# Review of antibody Fv mutations against a DUF3572 family protein

The target was a DUF3572 family protein from Sphingomonadales.

Target sequence: MPGHDKSADRDERTPEVFALEALGWALTDEKRAERLLSLTGLTPERLRHGIDDRSVQAAVLDFLAGHEPDLVAAADALNTKPETLVAAAKELNA

Starting Fv, numbered sequentially along each chain: VH: EVQLVQSGAEVKKPGSSVKVSCKASGGSILFMVISWVRQAPGQGLEWMGAILPILRRTNYAQKFQGRVTITADESTSTAYMELSSLRSEDTAVYYCARFQYGPSSRDYWGQGTLVTVSS VL: NFMLTQPHSVSESPGKTVTISCTRSSGSISSGNLQWYQQRPGSAPTTVIYEYNKRPSGVPDRFSGSIDSSSNSASLTISGLKTEDEADYYCQSTQMSDLLAVFGGGTKLTVL

Computed backbone of the complex, before any changes:
């Protein structure tokens, strides 16, 4: 088991939780927030009322998956791997 | 640089409410998670709740659920904390703060607001 | 919800090293983010460690942070203790998904 990460072994976060964390990460930096809203077509109103909708959560993670620098930065910020965020996106889109 | 400036000290009677303001400068409050923390005399720091204004999303510590309301006015870049049904044990310094939830945020604390609840 | 437990007080002589622990009751200490604050009487707290082990500009390198997954804890270590280090110290965990912040109970450091 090369590359074992003790922190990653205890990760209990669901795809929904990853999406909410990614949303928070994006929305707490003005430039990232503007890019998220522009590229997904989501509005603050849609987010306020639909934050629990799978389609909204999937759109947030798809935004990261569509731009590798943001995906890598988000994975680092959330103490996880890019592959984990991509897998969460796939699960929410299923 | 971001600064958080709070409203002045207040003296309140038991059973009343207090509303403390927290004005952010040097950035838009819309993209900040603003928390409220209190500290009673000789006691530790106690988180009361937070708001993310762009989503109007709040979370409150269970101890304060039902008594605390946290709001934000984006046009004035000001957050508010209102605590109702005041008791003497609510005497404390109340801080607003921007905590580091993610790696790109910097912590900022307001100067604190003394609220004294006395009969 | 979880709790962060710190010793109530610690003391040590100038020039020595002290370690203050912060133990998480449930869920991983590595979940979310973790900070350490210093608070002197009459002042708002100030950050001495962020992101588990990073120092803000202006904080001396004798302040360091670490985690131990096996004990589910974080630690603040202050080496070369100075009398000005006498203060209250709080650990804090933050969680973006629900905007949660949790403080430890605080540790009073006395430098004798």
């Amino acid at each position: 088991m090369p590359g074992h990460d003790k922190s990653a072994d205890r990760d209990e976060r669901t795809p929904e939780v990853f999406a909410l964390e990614a949303l928070g990460w994006a929305l707490t930096d003005e430039k990232r927030a503007e890019r998220l809203l522009s590229l997904t077509g989501l509005t603050p109103e849609r987010l306020r009322h639909g934050i629990d909708d799978r389609s909204v959560q999937a759109a947030v993670l798809d935004f990261l998956a569509g731009h590798e620098p943001d995906l890598v930065a988000a994975a680092d910020a959330l103490n996880t791997k890019p592959e984990t965020l991509v897998a969460a996106a796939k699960e929410l889109n299923a | 640089e971001v600064q958080l400036v709070q409203s002045g000290a207040e003296v309140k009677k038991p059973g009343s409410s207090v509303k403390v303001s927290c004005k952010a400068s040097g950035g838009s409050i819309l993209f900040m998670v603003i928390s409220w923390v209190r500290q009673a005399p000789g006691q530790g720091l106690e988180w009361m709740g937070a708001i993310l204004p762009i989503l109007r999303r709040t979370n409150y510590a269970q101890k304060f659920q039902g008594r605390v309301t946290i709001t934000a006015d984006e046009s004035t870049s000001t957050a508010y904390m209102e605590l109702s049904s005041l008791r003497s044990e609510d005497t404390a310094v109340y801080y607003c703060a921007r905590f580091q939830y993610g790696p790109s945020s910097r912590d900022y604390w307001g100067q604190g607001t003394l609220v004294t609840v006395s009969s | 919800n979880f709790m962060l437990t710190q010793p109530h007080s610690v003391s040590e002589s100038p020039g020595k090293t002290v370690t203050i622990s912060c133990t998480r009751s449930s869920g991983s200490i590595s979940s979310g983010n973790l900070q350490w604050y210093q608070q002197r009487p009459g002042s708002a707290p100030t950050t001495v460690i962020y992101e588990y082990n990073k120092r803000p500009s202006g904080v001396p390198d004798r302040f360091s942070g670490s985690i131990d997954s096996s004990s589910n804890s974080a630690s603040l270590t202050i080496s070369g203790l100075k009398t000005e280090d006498e203060a209250d110290y709080y650990c804090q965990s933050t969680q973006m998904s629900d905007l949660l912040a949790v403080f430890g109970g605080g540790t009073k450091l006395t430098v004798l």

All structures and effects on binding were computed predictions, not measurements.

## Heavy F31L and light S30T

Heavy F31 in CDR-H1 rested against target T28, E30 and A33, and light S30 in CDR-L1 made a backbone hydrogen bond with target N79. The predicted annotation for F31L/S30T was strongly affinity-reducing. The candidate could not be placed reliably on the target, so its contacts offered no explanation. The starting design remained the parent sequence.

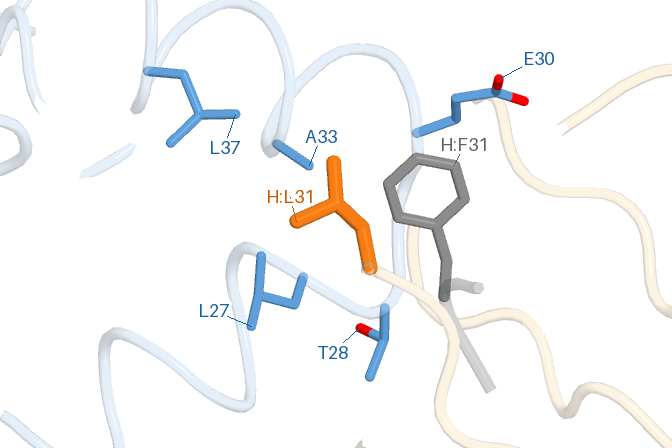
Heavy F31L near target T28, E30 and A33, with the old side chain gray, the new one orange and target residues blue. Only one of the repeated predictions is pictured each time, with dashes for its possible hydrogen bonds; only those that persist from model to model count as bonds in the text.

## Heavy F31Y and light M96Y

Tyrosine replaced both heavy F31, beside target T28, E30 and A33, and light M96, which lay against target G24 from CDR-L3. With F31Y/M96Y, the binder was predicted to hold the target far less firmly. No dependable binding mode emerged, and the pair was dropped. Either site may have lacked room for tyrosine.

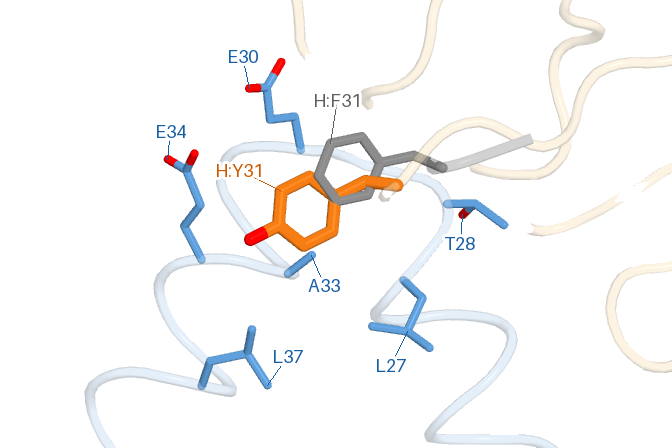
Heavy F31Y with target T28, E30, A33 and their neighbors.

## Heavy V33A/D107L and light Q95R

Heavy V33 in CDR-H1 grazed target T28, while heavy D107 in CDR-H3 and light Q95 in CDR-L3 had no lasting contact. Judged against the parent sequence, the V33A/D107L/Q95R candidate's modelled hold was firmer, and all three mutations were kept.

Of the new residues, only light R95 reached the target, brushing E21. The binder shifted, bringing light E51 onto target A77 and light Y52 onto target N79, and giving light M96 a backbone hydrogen bond with target E21. Heavy P103 left target A77, and heavy S104 lost its bond to target R32. The gain may have come from this repositioning, but no single mutation could be credited.

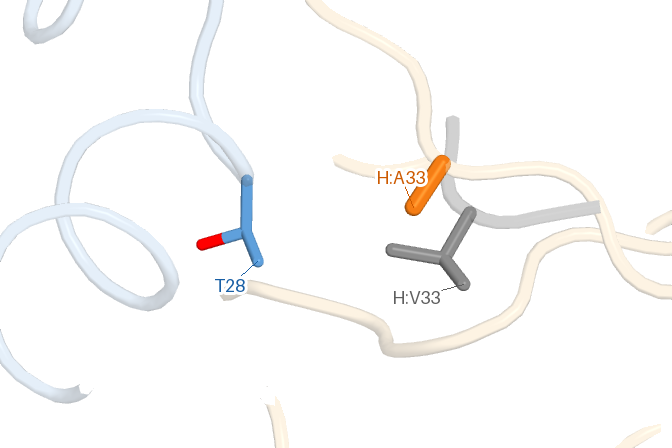
Heavy V33A beside target T28.

## Light E51L

Light E51 in CDR-L2 touched target A77, with its negative charge close to target D76. The computed annotation for E51L was affinity-enhancing, and it entered the parent sequence. Leucine kept the A77 contact. In this setting, a neutral side chain probably eased the repulsion while suiting the alanine's methyl group.

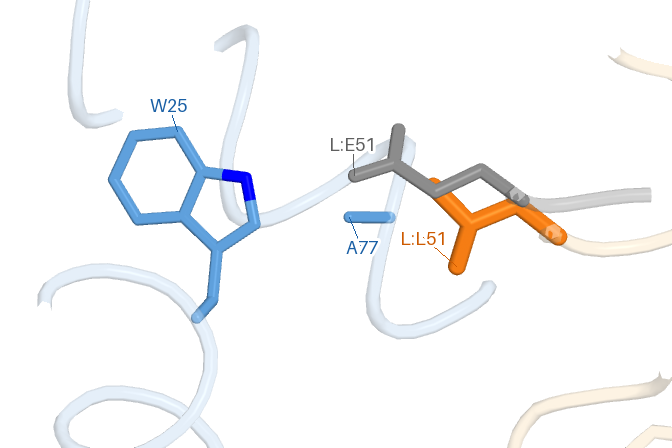
Light E51L with target W25 and A77.

## Heavy G102N and light L51W

Heavy G102 in CDR-H3 skimmed target T28, and light L51 sat on target A77. With G102N/L51W, the binder was expected to hold the target much less firmly, and neither mutation was kept.

Heavy N102 hydrogen-bonded to the backbone of target T28, light W51 covered target W25 and A77, and heavy E74 formed a salt bridge with target R48. Heavy S104 lost a hydrogen bond to target D29. These mostly added contacts did not explain the decline, though crowding or lost glycine flexibility might.

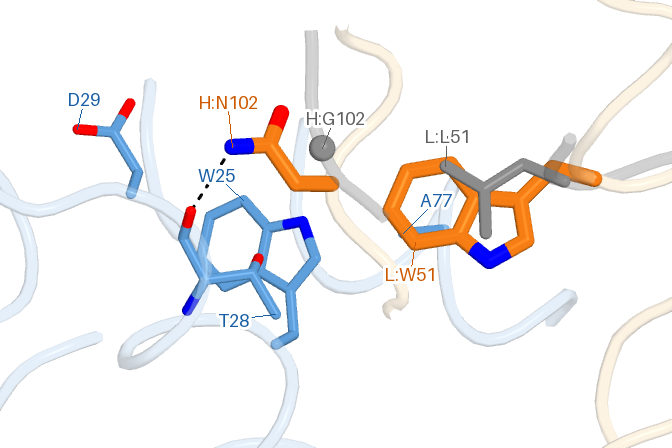
Light L51W and heavy G102N among target W25, T28, D29 and A77.

## Light S31H/T94L

Neither light S31 in CDR-L1 nor light T94 in CDR-L3 touched the target consistently. Compared with the parent sequence, the S31H/T94L candidate had a firmer predicted hold, and it was carried forward.

Light H31 settled against target R13, while light L94 stayed out of contact. As the binder shifted, heavy I54 and L55 gained contact with target L27 and heavy R57 with target I51, whereas heavy F31 left target L27, E34 and L37. Histidine's longer reach toward the target's N-terminal loop plausibly helped, although an indirect effect of L94 was also possible.

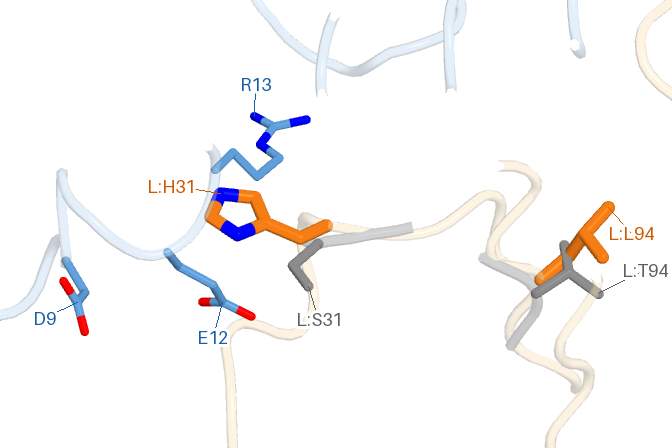
Light S31H/T94L with target D9, E12 and R13.

## Light S28N/H31K

In CDR-L1, light S28 had no stable target partner, and light H31 leaned on target R13. S28N/H31K was predicted to be strongly affinity-reducing and was discarded.

Light N28 brushed target D9, and light K31 formed a salt bridge with target D11 in place of the R13 contact. Heavy R57 came away from target I51, and light S97 from target L20. The new charge pair apparently could not make up for the lost packing.

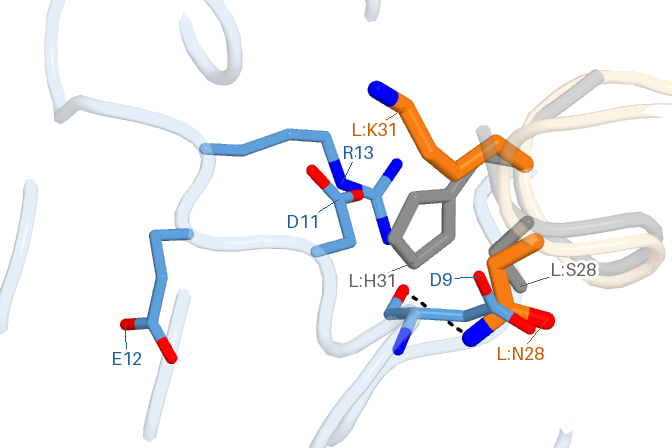
Light S28N/H31K with target D9, D11, E12 and R13.

## Heavy R56Y and light L51V

Heavy R56 in CDR-H2 lay against target R48 despite their like charges, and light L51 touched target A77. With R56Y/L51V, the modelled binder held the target about as firmly, so the parent sequence stood. Heavy Y56 still met R48, and light V51 still met A77. Removing the charge clash brought no evident benefit, unless the smaller valine offset it.

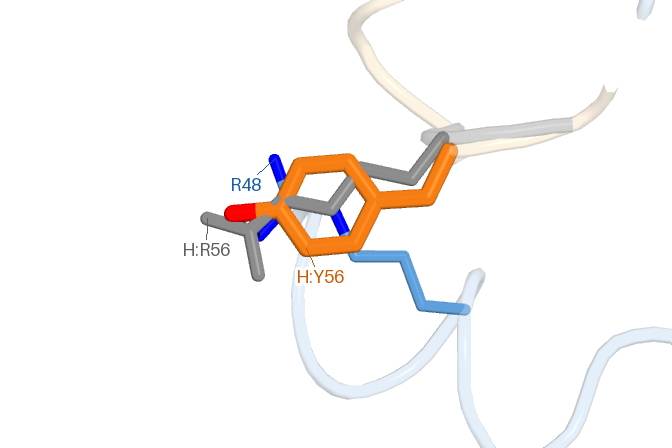
Heavy R56Y beside target R48.

## Heavy F31S and light K54H

Heavy F31 covered target E30 and A33, while light K54 in CDR-L2 formed a salt bridge with target D76. Against the parent sequence, the F31S/K54H candidate's computed hold was looser, and it was set aside.

Heavy S31 retained only E30, light H54 had no lasting contact, and heavy Y101 left target A77. Losing the aromatic surface, the salt bridge or both could account for the result.

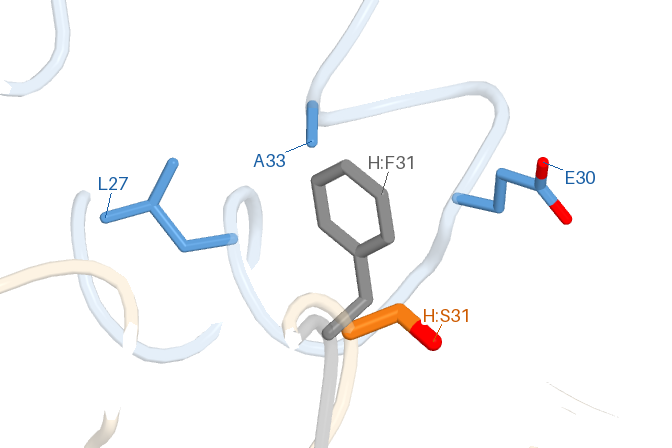
Heavy F31S with target L27, E30 and A33.

## Heavy L52P

Heavy L52 in CDR-H2 made only glancing contact with target T28. The predicted annotation for L52P was strongly affinity-reducing, and it was not retained. The complex had no trustworthy arrangement. Proline restricts the backbone and removes an amide hydrogen, so it may have distorted the loop that presented heavy I54 and L55.

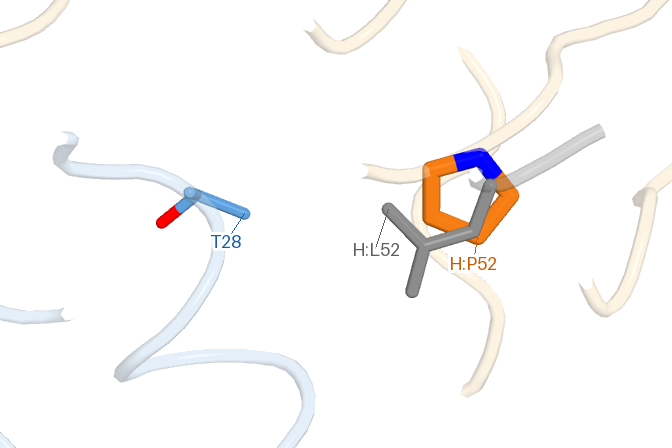
Heavy L52P beside target T28.

## Heavy R56N and light S97T

Heavy R56 rested on target R48. Light S97 in CDR-L3 touched target L20 and E21, with both backbone and side-chain hydrogen bonding to E21. With R56N/S97T, the binder was predicted to hold the target far less firmly, leaving the parent sequence unchanged.

Heavy N56 scarcely reached R48, and light T97 kept the packing without the hydrogen bonds. Light M96 also lost its bond to E21, while heavy R57 and Y101 left target I51 and A77, respectively. Threonine's extra methyl may have disturbed the fit around E21, but the shortening of heavy 56 could also have mattered.

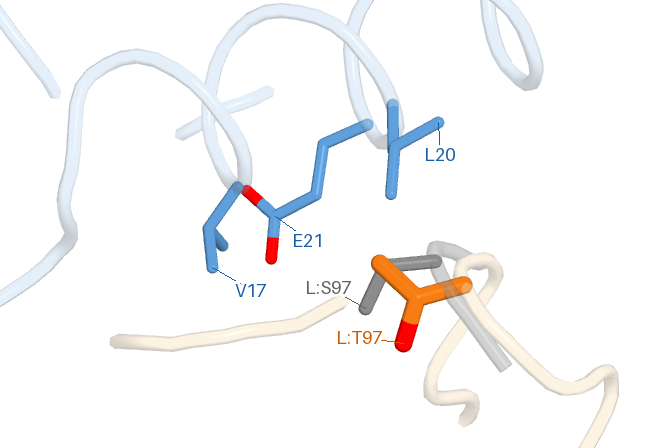
Light S97T with target V17, L20 and E21.

## Heavy I54W and light H31K

Heavy I54 in CDR-H2 nestled against target L27 and P44 and made a backbone hydrogen bond with target R48. Light H31 touched target R13. Relative to the parent sequence, the I54W/H31K candidate's expected hold was much looser, and it was dropped.

Its placement was too uncertain to assign contacts. Tryptophan may have overfilled the hydrophobic site, although H31K had also appeared in an earlier large loss.

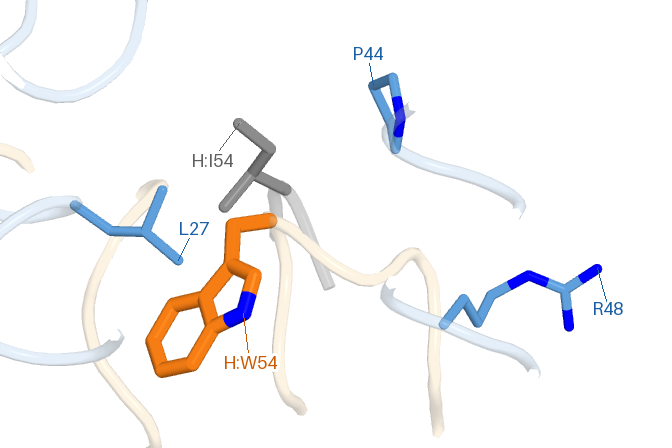
Heavy I54W with target L27, P44 and R48.

## Heavy A33L and light L51E

Heavy A33 lightly touched target T28, and light L51 lay on target A77. The computed annotation for A33L/L51E was affinity-enhancing, and this candidate became the parent sequence.

Heavy L33 still only grazed T28, the restored light E51 again sat near target D76, and heavy Y101 moved from target A77 to L78. Because removing this glutamate had helped earlier, heavy L33 was the likelier source of the gain, perhaps by supporting neighboring loops. It was not tested alone, and its direct contact did not explain the result.

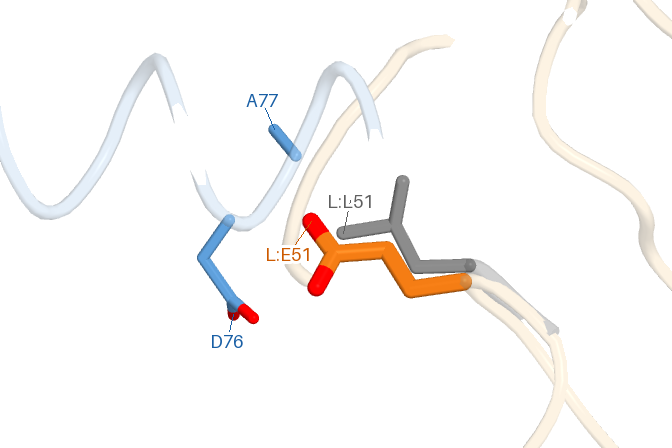
Light L51E with target D76 and A77.

## Light M96F

Light M96 lay across target E21 and G24, with a backbone hydrogen bond to E21. With M96F, the modelled binder held the target less firmly, so methionine stayed. Phenylalanine made the same contacts, leaving the cause unclear. A flexible chain may have fitted the helix surface at G24 better than a rigid ring.

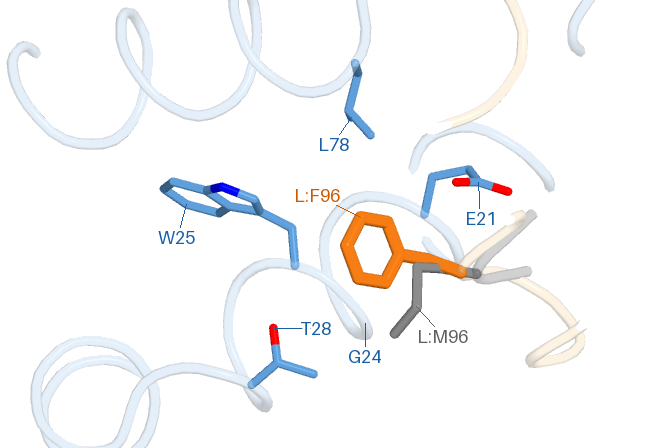
Light M96F with target E21, G24, W25, T28 and L78.

## Heavy Q100E and light H31S/M96F

Heavy Q100 in CDR-H3 skimmed target T28. Light H31 by now packed and hydrogen-bonded with target D11 and R13, and light M96 met target E21 and G24. Judged against the parent sequence, the Q100E/H31S/M96F candidate's predicted hold was looser, and it was not adopted.

Heavy E100 remained marginal, and light S31 kept only the packing on R13. Light F96 additionally reached target T28, and heavy Y101 gained a backbone hydrogen bond with target R32. M96F had been unfavorable alone, and losing histidine's bonds may also have contributed.

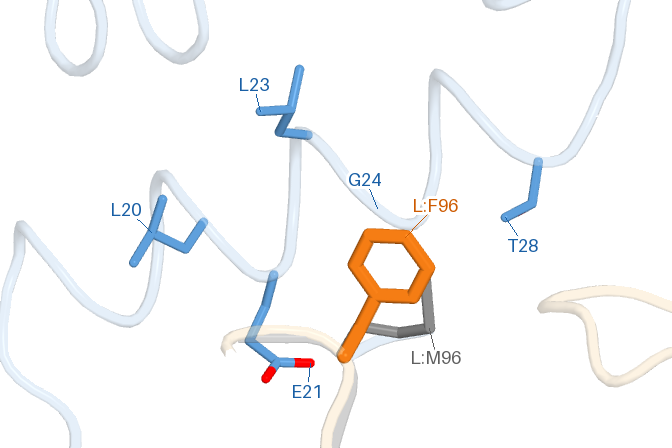
Light M96F with target L20, E21, L23, G24 and T28.

## Heavy L33T and light H31S

Heavy L33 brushed target T28, while light H31 engaged target D11 and R13. The predicted annotation for L33T/H31S was strongly affinity-reducing, and the parent sequence was retained.

Heavy T33 still brushed T28, but light S31 had no persistent contact. Light S30 gained a hydrogen bond to target N79, and heavy R57 left target I51. Release of the target's N-terminal loop was a likely cause, possibly compounded by the smaller, polar residue at heavy 33.

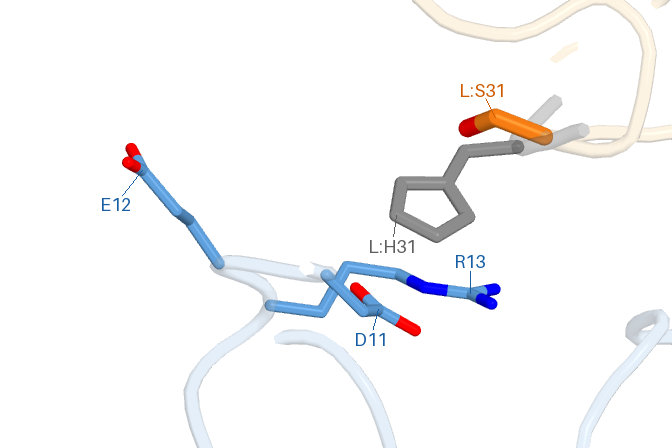
Light H31S with target D11, E12 and R13.

## Light Y52Q

Light Y52 in CDR-L2 rested against target N79. With Y52Q, the binder was expected to hold the target about as firmly, and tyrosine was kept.

Glutamine preserved that contact and hydrogen-bonded to the backbone of target D76. Heavy Y101 regained target A77, light N33 bonded to the A77 backbone, and light E51 no longer sat close to D76. These apparent gains may merely have balanced the loss of the aromatic ring.

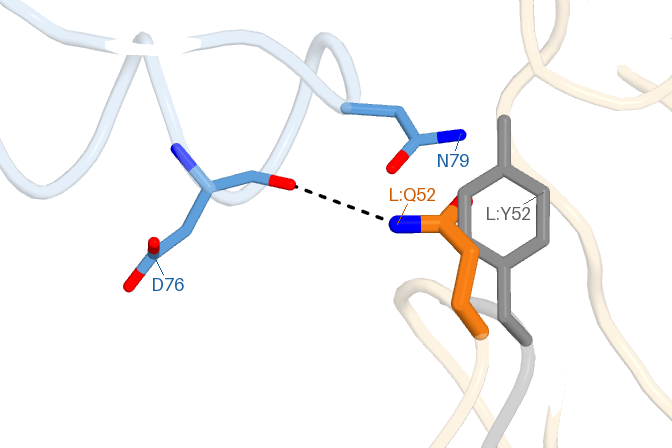
Light Y52Q with target D76 and N79.

## Heavy L33A and light R95N

Heavy L33 and light R95 only just reached target T28 and E21, respectively. Compared with the parent sequence, the L33A/R95N candidate had a looser computed hold and was discarded.

Both replacements kept those faint contacts, but heavy R57 lost its packing on target I51, as did light H31 on target D11. The larger residues may have helped position the loops, and arginine's charge may have complemented E21.

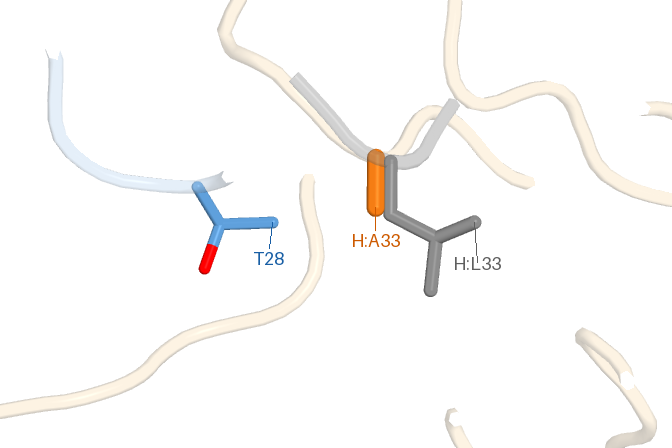
Heavy L33A beside target T28.

## Heavy V33L/D107L and light S31H/T94L/Q95R

The best design overall was the candidate produced by heavy A33L and light L51E. It carried heavy V33L/D107L and light S31H/T94L/Q95R, with light 51 back at its original glutamate. It was predicted to bind far more firmly than the starting Fv, and its interface was modelled with confidence.

Final Fv: VH: EVQLVQSGAEVKKPGSSVKVSCKASGGSILFMLISWVRQAPGQGLEWMGAILPILRRTNYAQKFQGRVTITADESTSTAYMELSSLRSEDTAVYYCARFQYGPSSRLYWGQGTLVTVSS VL: NFMLTQPHSVSESPGKTVTISCTRSSGSISHGNLQWYQQRPGSAPTTVIYEYNKRPSGVPDRFSGSIDSSSNSASLTISGLKTEDEADYYCQSLRMSDLLAVFGGGTKLTVL

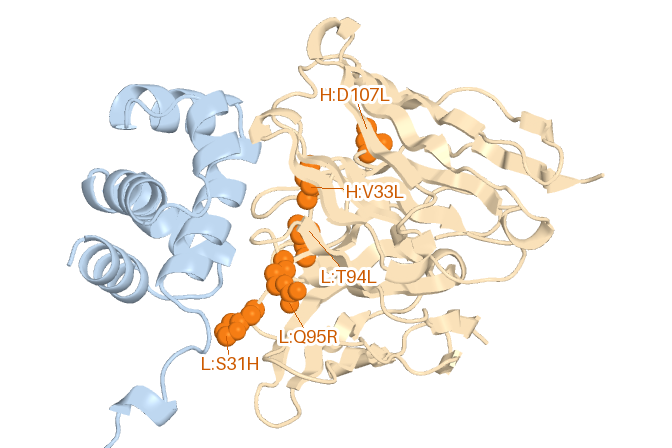
The final complex, with the target pale blue, the binder pale orange and side chains that differ from the start as orange spheres.

## What the predictions favored

On the heavy chain, the predictions favored hydrophobic side chains against the target's helices: F31 on target E30 and A33, I54 on target L27 and P44, and L55 on target L27 and L47. Heavy R57 packed against target I51, and heavy Y101 spanned target E21, W25 and L78. Heavy 56 appeared to need enough length to reach target R48, as arginine and tyrosine did.

On the light chain, they favored histidine at 31 for target D11 and R13, flexible methionine at 96 over target G24, and a small hydrogen-bonding serine at 97 for target E21. Light K54 supplied a positive partner for target D76, while light S30 and Y52 met target N79. Light 52 also accepted glutamine, and light 51 could be leucine or glutamate depending on its background. Heavy L33 and L107 and light L94 and R95 arrived in favorable combinations despite little or no direct contact.

The clearest mutations to avoid, each predicted to weaken binding alone, were heavy L52P and light M96F. Evidence from combinations also argued against replacing heavy F31 or light H31, against tryptophan at heavy 54 or light 51, and against light S97T. An added salt bridge or hydrogen bond did not reliably improve predicted binding, particularly when existing contacts were lost in exchange.